Editing a nanobody against a Streptomyces alcohol dehydrogenase

A glycine in a helix, with no side chain to cover its backbone, marks this site on an iron-containing alcohol dehydrogenase from an unclassified Streptomyces. The sequence shown may be just one domain of the enzyme.

Target: MTFTYEALPMRVLFGAGSLGQLPQEADRLGLGRLLVLSTPGQRPLAERAAGLLGPTCAGLFGEARMHVPVEIADAARAAARDAGADGCLAIGGGSTVGLGKAAARDTGLPVIASAHSSPMP

Starting nanobody: EVQLVESGGGLVQPGGSLRLSCAASDYLSRFIVVGWYRQAPGKGREFVAAIYRDGSTNYADSVKGRFTISRDNSKNTVYLQMNSLRAEDTAVYYCAALRRSYISPMYWGQGTQVTVSS

Folding the sequences together gives this model.
Amino acid sequence: MTFTYEALPMRVLFGAGSLGQLPQEADRLGLGRLLVLSTPGQRPLAERAAGLLGPTCAGLFGEARMHVPVEIADAARAAARDAGADGCLAIGGGSTVGLGKAAARDTGLPVIASAHSSPMP
Amino acid sequence: EVQLVESGGGLVQPGGSLRLSCAASDYLSRFIVVGWYRQAPGKGREFVAAIYRDGSTNYADSVKGRFTISRDNSKNTVYLQMNSLRAEDTAVYYCAALRRSYISPMYWGQGTQVTVSS
């Protein structure tokens, strides 16, 4: 089991296999329209999160990259604005959290960070 | 723009069956997920079932064993077969989808009413 902690306006701690609790956690935090962020490599997990979020999913942005290039951050920010997002859900790790921070730069959007591990039972 | 049109709702007795259809305005291969969600009176919209591009599926615990999601790529249509219907299944059922692109909003249909009543 792997934990990820982030110093952001708002955070949620997830363990492996907790994706089913995302709608409840978003509701508890008062967030109803999350832009889901991932790297290309973690996109399958982000897709499952989006499906489970349903109405709470404002959209998916799957091109997070290391160093958070300006053009990627600009694209994510535009996507969040166009989707009417009230927060971001960062699936994966540091690259997606960094993207969420960059996307929130002008808007103050909270970022929920989630880490996935593949524990052997 | 993506359009999703649900059909197949109606009034049915407990224990009965219905099949919902969600016709998409684009090829199903262009979606990463298509799902069914429902909203009962006075409640929030909840997840029912989803089918992903690779063909895998997920179901809410409350419908496992009774509902089956499937698709027909040639008709650009996703189905929800609902068997052994119960009163608590009464809701407006919505189809929703994400496109296969690195940026996609969630697209929603207008909903179809399912009423299970004796």

Numbering runs sequentially along each chain, with no antibody scheme. Every structure and binding effect here is computed by a model, and none is measured. Each candidate carries edits to the binder and is compared with the reference, the best design so far.

1. Q: Binder S56, in CDR2, hydrogen-bonds to target R48. Is S56→G predicted to be neutral for binding? A: Yes, neutral, so the reference stays. Glycine makes no lasting contact, which suggests that this hydrogen bond is dispensable.

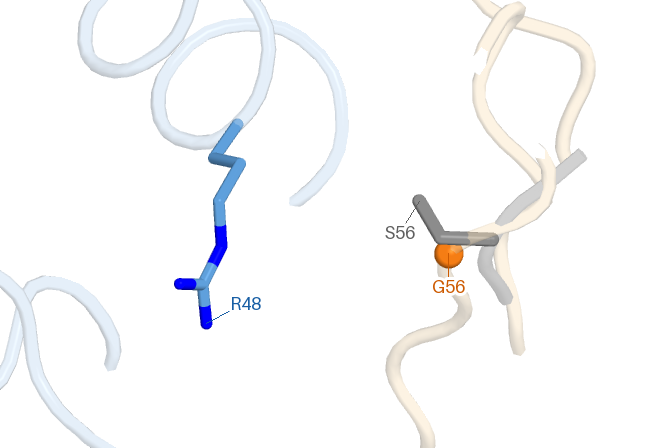
S56→G beside target R48, with the old side chain in gray, the new in orange and target residues in blue. The close-ups each come from a single predicted structure, whose polar contacts are dashed; the text follows the consensus of the predictions, so the two can differ.

2. Q: Binder L98, in CDR3, rests on target strand residues G59 and L60. Does L98→M send predicted binding up, down or flat? A: Up, and this becomes the reference. Methionine keeps those contacts and adds target A50, while binder S104 gains a hydrogen bond to target R43. A longer, flexible nonpolar chain probably spans the gap between strand and helix better.

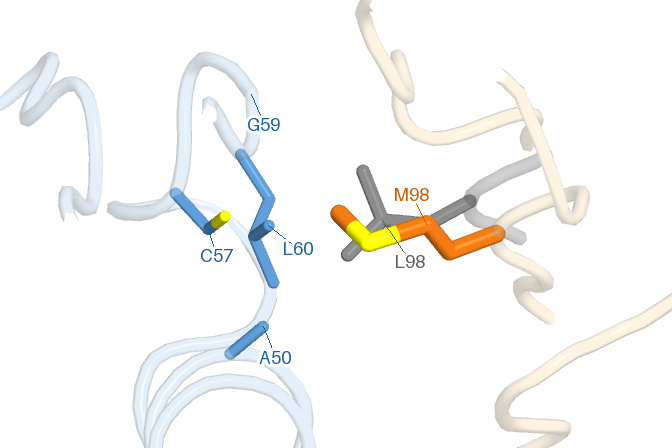
L98→M with target A50, C57, G59 and L60.

3. Q: Binder Y52, in CDR2, lies against target R48 and hydrogen-bonds to its backbone. Does Y52→E give the target a stronger predicted partner? A: No, a far weaker one, and it is dropped. The model finds no reliable way to place this binder. Glutamate might seem to suit arginine, but its charge apparently cannot replace the ring's broad surface.

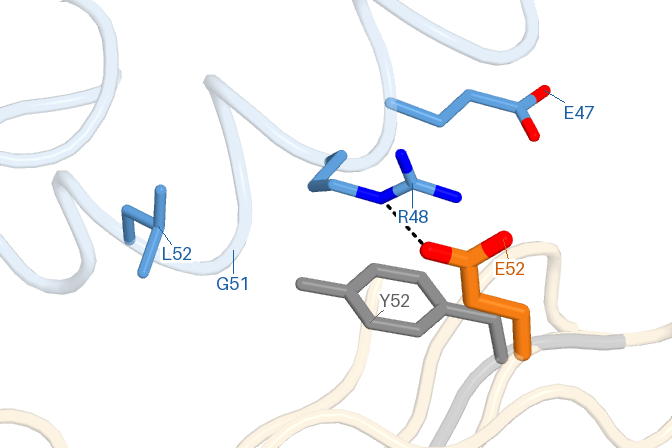
Y52→E with target E47, R48, G51 and L52.

4. Q: Binder Y102, in CDR3, touches target F61 and E63. Is Y102→R a neutral change in the model? A: Yes, and tyrosine stays. Arginine forms a salt bridge with target E63 but lets go of F61, so gain and loss may cancel.

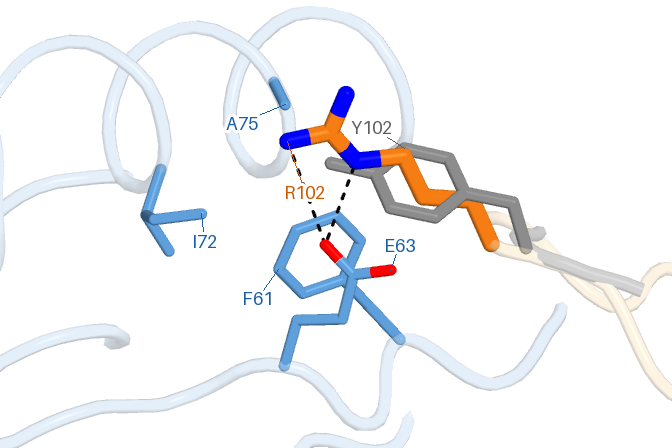
Y102→R with target F61, E63, I72 and A75.

5. Q: In CDR3, binder M98 touches target A50, G59 and L60; S104 hydrogen-bonds to target R43 and the L60 backbone; and P105 grazes target A58 and G59. Up, down or flat: what is predicted for M98→W + S104→M + P105→Y? A: Down, and none is kept. W98 leaves the strand for target A50, G51 and G54. M104 touches target L60 but loses the hydrogen bonds, and Y105 finds no stable contact. A looser hold on the strand may be responsible, though no single edit can be blamed.

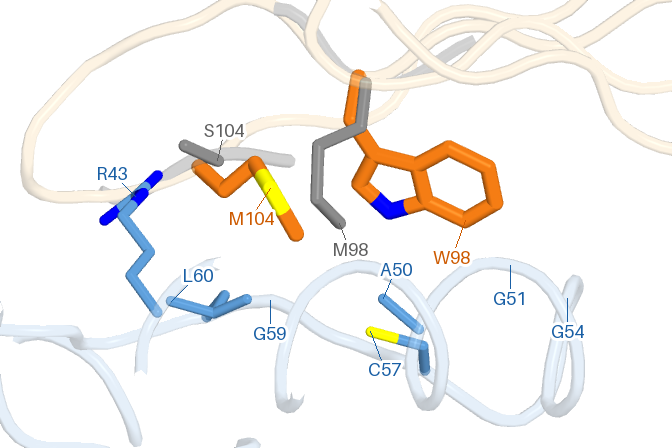
M98→W + S104→M with target R43, A50, G51, G59 and L60.

6. Q: Binder V33, in CDR1, only brushes target G51. Could you check whether V33→F makes a stronger partner in the model? A: Yes, stronger, and it is the new reference. The ring settles on target A50 and G51. Alanine and glycine leave a shallow patch on the helix, which a large, flat side chain probably covers well.

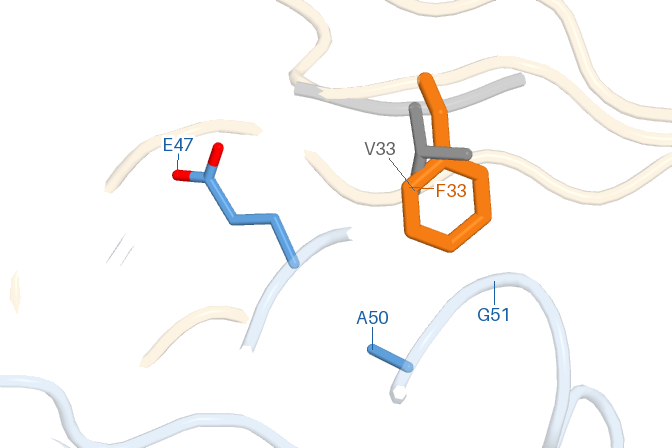
V33→F with target E47, A50 and G51.

7. Q: Binder F33 now covers target A50 and G51. Is F33→S expected to leave binding unchanged? A: No, it is predicted to be highly detrimental, and F33 stays. No dependable arrangement of the complex emerges. Serine is probably too small and polar to cover the patch.

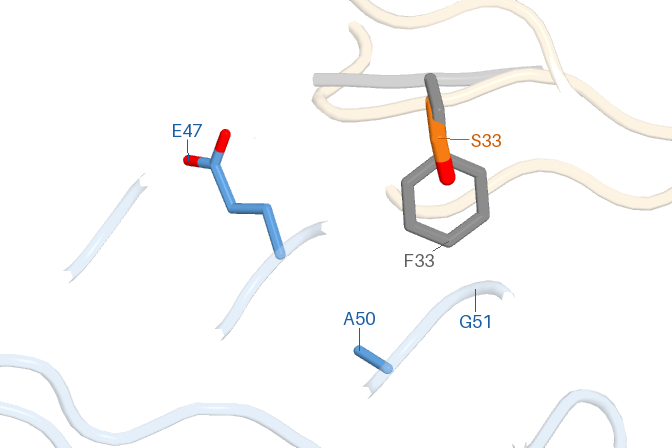
F33→S with target E47, A50 and G51.

8. Q: F33→D replaces the same ring over target A50 and G51. Is computed binding up, down or flat? A: Far down, so it is discarded. The binder's placement is again uncertain. Aspartate would remove nonpolar surface and put a negative charge near target E47, both plausible costs.

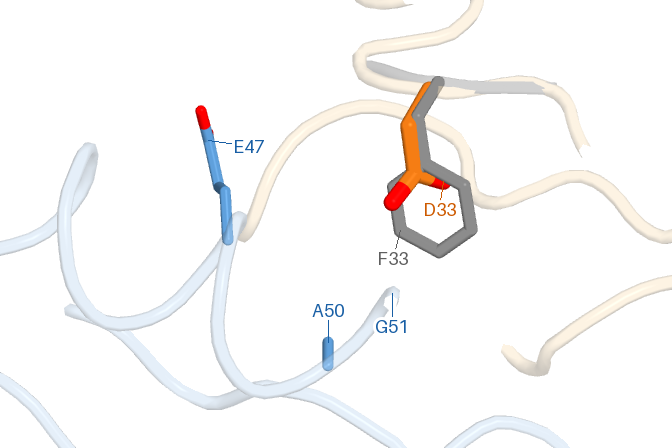
F33→D, laid onto the earlier design's pose, with target E47, A50 and G51.

9. Q: Binder I32, in CDR1, leans on target E47. Does I32→A offer a stronger predicted partner than the reference? A: Yes, and it takes over as the reference. Alanine still touches target E47, while binder Y52 loses its hydrogen bond to the target R48 backbone and binder R100 stops resting on target R43. The contacts do not explain the gain, though less bulk may ease crowding.

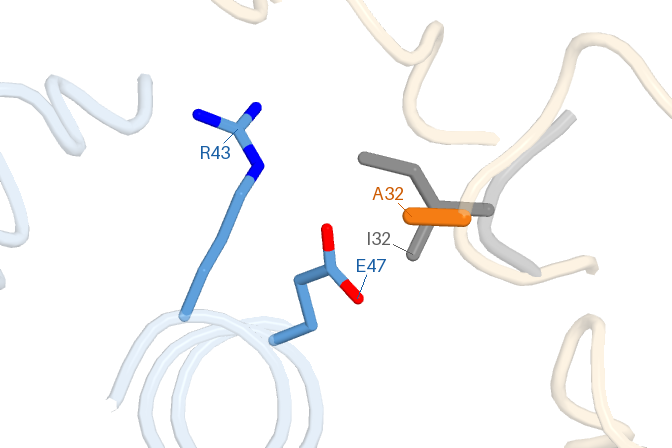
I32→A with target R43 and E47.

10. Q: Binder F33 touches target E47, A50 and G51, while binder Y52 and S56 both meet target R48. Is F33→G + Y52→V + S56→Y computed to be neutral? A: No, it is strongly detrimental and is set aside. The binder shifts, and its framework Y37 loses a hydrogen bond to the target G51 backbone. V52 and Y56 both touch target R48 and L52, but G33 hardly reaches target G51. Removing the rings at 33 and 52 probably unseats the binder, although the edits cannot be separated.

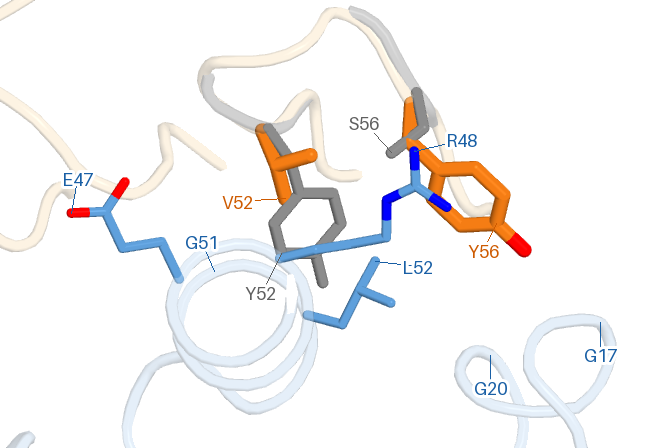
Y52→V + S56→Y, with the old binder laid onto the new pose, near target G20, R48, G51 and L52.

11. Q: Binder N58, in CDR2, touches target M120. Up, down or flat: how does N58→D affect predicted binding? A: Flat, so the reference is unchanged. Aspartate forms a salt bridge with target R48 and touches target L52, but binder S56 loses its bond to that arginine. One polar partner may simply replace another.

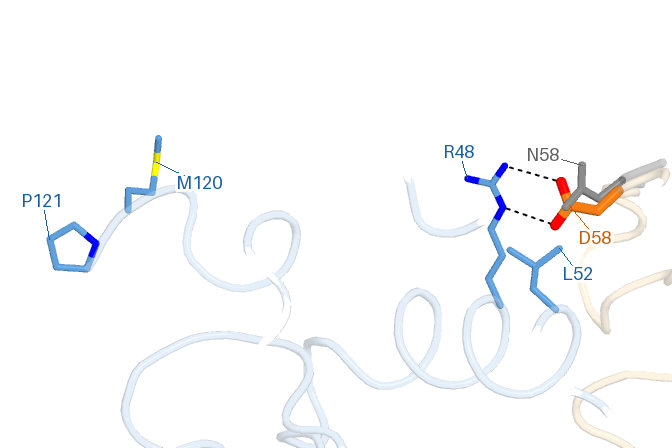
N58→D with target R48, L52, M120 and P121.

12. Q: Binder Y52 rests against target R48. Would Y52→T give the target a stronger partner, as modelled? A: No, a much weaker one, and Y52 stays. Threonine holds no consistent contact, and binder S56 also releases target R48. A hydroxyl on so short a side chain seems a poor substitute for the ring.

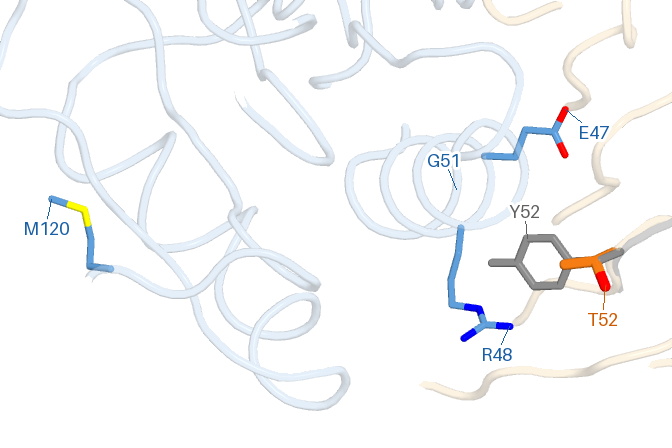
Y52→T with target E47, R48, G51 and M120.

13. Q: Binder M98 bridges target A50, G59 and L60. Is M98→R neutral for predicted binding? A: No, it is very detrimental and is not kept. Arginine turns to target C57 and hydrogen-bonds to its backbone, while binder I103 loses target F61 and binder S104 loses target R43. A charged tip probably suits this nonpolar gap poorly, despite the chain's length.

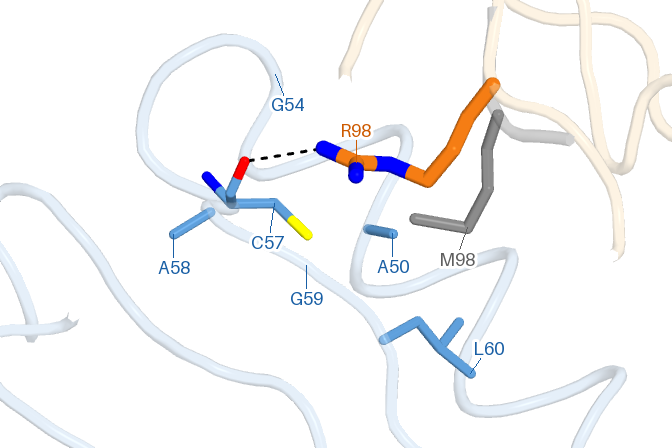
M98→R with target A50, C57, G59 and L60.

14. Q: M98→T alters the same link to target A50, G59 and L60. Is the prediction up, down or flat? A: Sharply down, so M98 stays. Threonine makes no sustained contact, and binder S104 again loses target R43. New backbone hydrogen bonds elsewhere in CDR3 apparently cannot make up for a side chain too short to fill the gap.

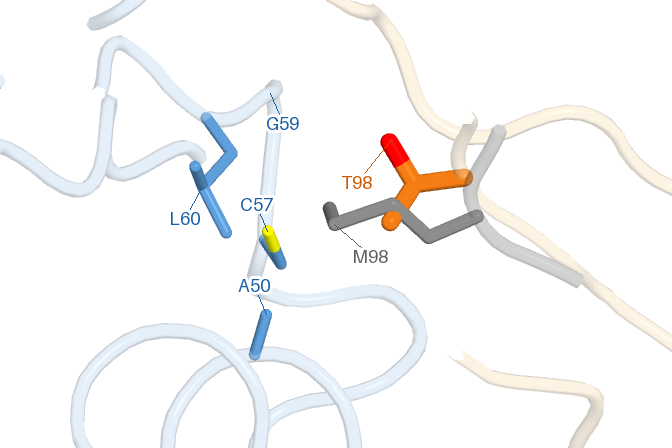
M98→T with target A50, C57, G59 and L60.

15. Q: Y52→R changes the binder ring lying on target R48. Could you check whether it makes a stronger predicted partner? A: No, a far weaker one, and it is dropped. R52 sits close to the like charge of target R48, and binder F47 and S56 lose their contacts with target G51 and R48, respectively. Repulsion may contribute, but since glutamate and threonine also fare badly, the missing ring is the likelier common cause.

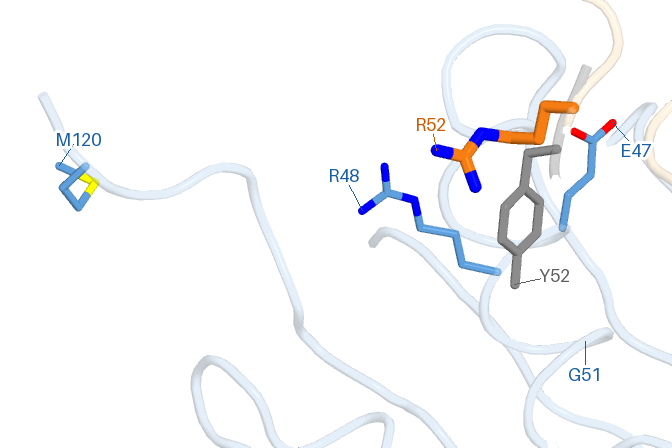
Y52→R with target E47, R48, G51 and M120.

16. Q: Binder N58 touches target M120; in CDR3, I103 touches target F61 and A79, and P105 skims target G59. Is N58→D + I103→V + P105→I neutral in the model? A: No, it is beneficial, and all three enter the reference. D58 again pairs with target R48, V103 keeps isoleucine's contacts, and I105 only grazes target A58 and G59. N58→D alone is neutral, so the gain probably involves the CDR3 edits or the combination, but the contacts do not show how.

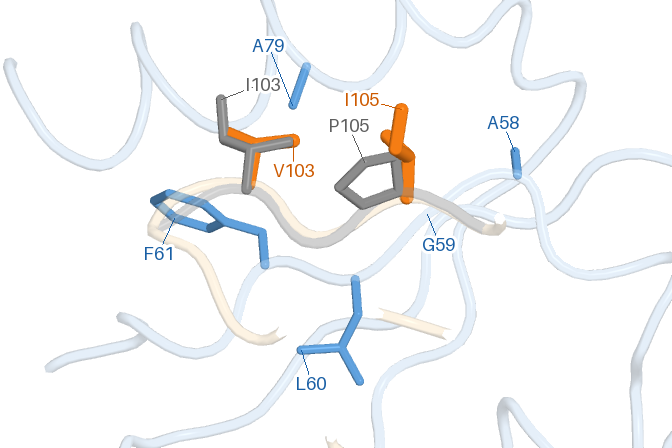
I103→V + P105→I with target A58, G59, L60, F61 and A79.

17. Q: Binder S104 hydrogen-bonds to target R43 and pairs backbones with target L60. Does S104→E move computed binding up, down or leave it flat? A: Flat, and serine stays. Glutamate keeps the backbone bond and forms a salt bridge with target R43. However, it sits near the like charge of target E47, which loses its salt bridge to binder R100, so the effects probably offset each other.

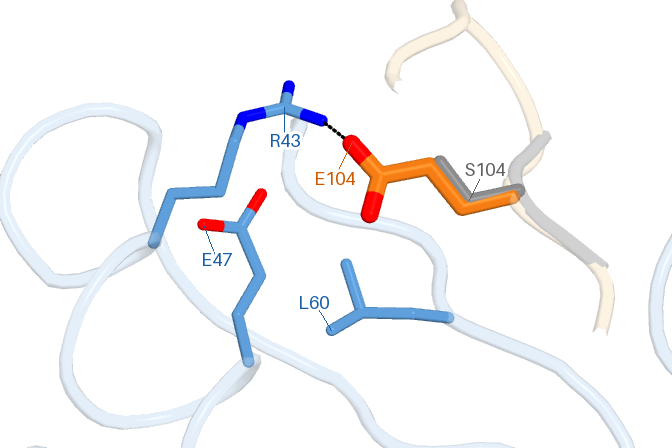
S104→E with target R43, E47 and L60.

18. Q: Binder A32 touches target E47. Does A32→Y give the target a stronger predicted partner? A: No, a weaker one, so A32 stays. Tyrosine touches target R43 as well as E47, but binder R100 loses its salt bridge to E47 and the binder S101 backbone loses its bond to R43. The ring probably crowds out CDR3, consistent with alanine also outperforming isoleucine.

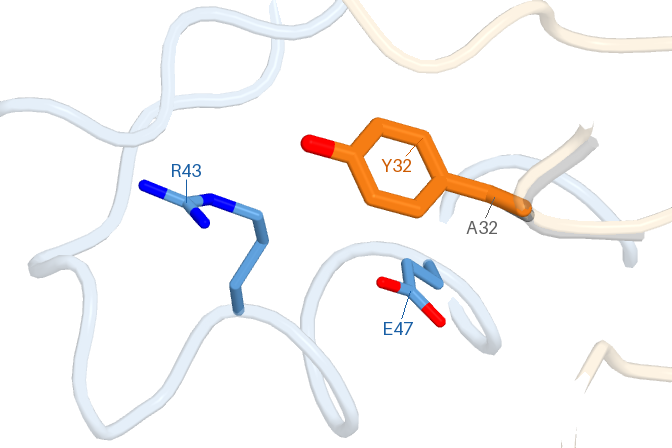
A32→Y with target R43 and E47.

The best design overall is candidate 16, which carries I32→A + V33→F + N58→D + L98→M + I103→V + P105→I. It is predicted to bind far better than the starting nanobody, and the model is confident of its interface.

Final nanobody: EVQLVESGGGLVQPGGSLRLSCAASDYLSRFAFVGWYRQAPGKGREFVAAIYRDGSTDYADSVKGRFTISRDNSKNTVYLQMNSLRAEDTAVYYCAAMRRSYVSIMYWGQGTQVTVSS

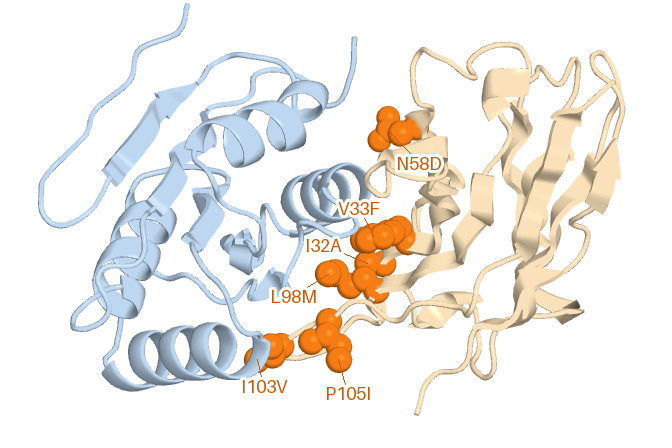
The whole final complex, with the target pale blue, the binder pale orange and side chains that differ from the start as orange spheres.

For this target, the predictions favor close coverage of the helix and neighboring strand at three binder positions. Position 33 does best with an aromatic ring over target A50 and G51, position 52 with tyrosine against target R48, and position 98 with a flexible nonpolar methionine reaching target A50, G59 and L60. Short polar or charged replacements at these positions are the main thing to avoid. Position 32 does best small, probably leaving CDR3 room to reach target R43 and E47.

Around that core, the favored design keeps binder S104 paired with the target L60 backbone and nonpolar side chains at 102 and 103 against target F61. Binder framework residues Y37, R45, F47 and W108, untested here, cover the target from G51 to P55. Binder position 56 tolerates glycine, and new salt bridges from 58, 102 or 104 bring no predicted gain on their own, perhaps because each displaces an existing contact.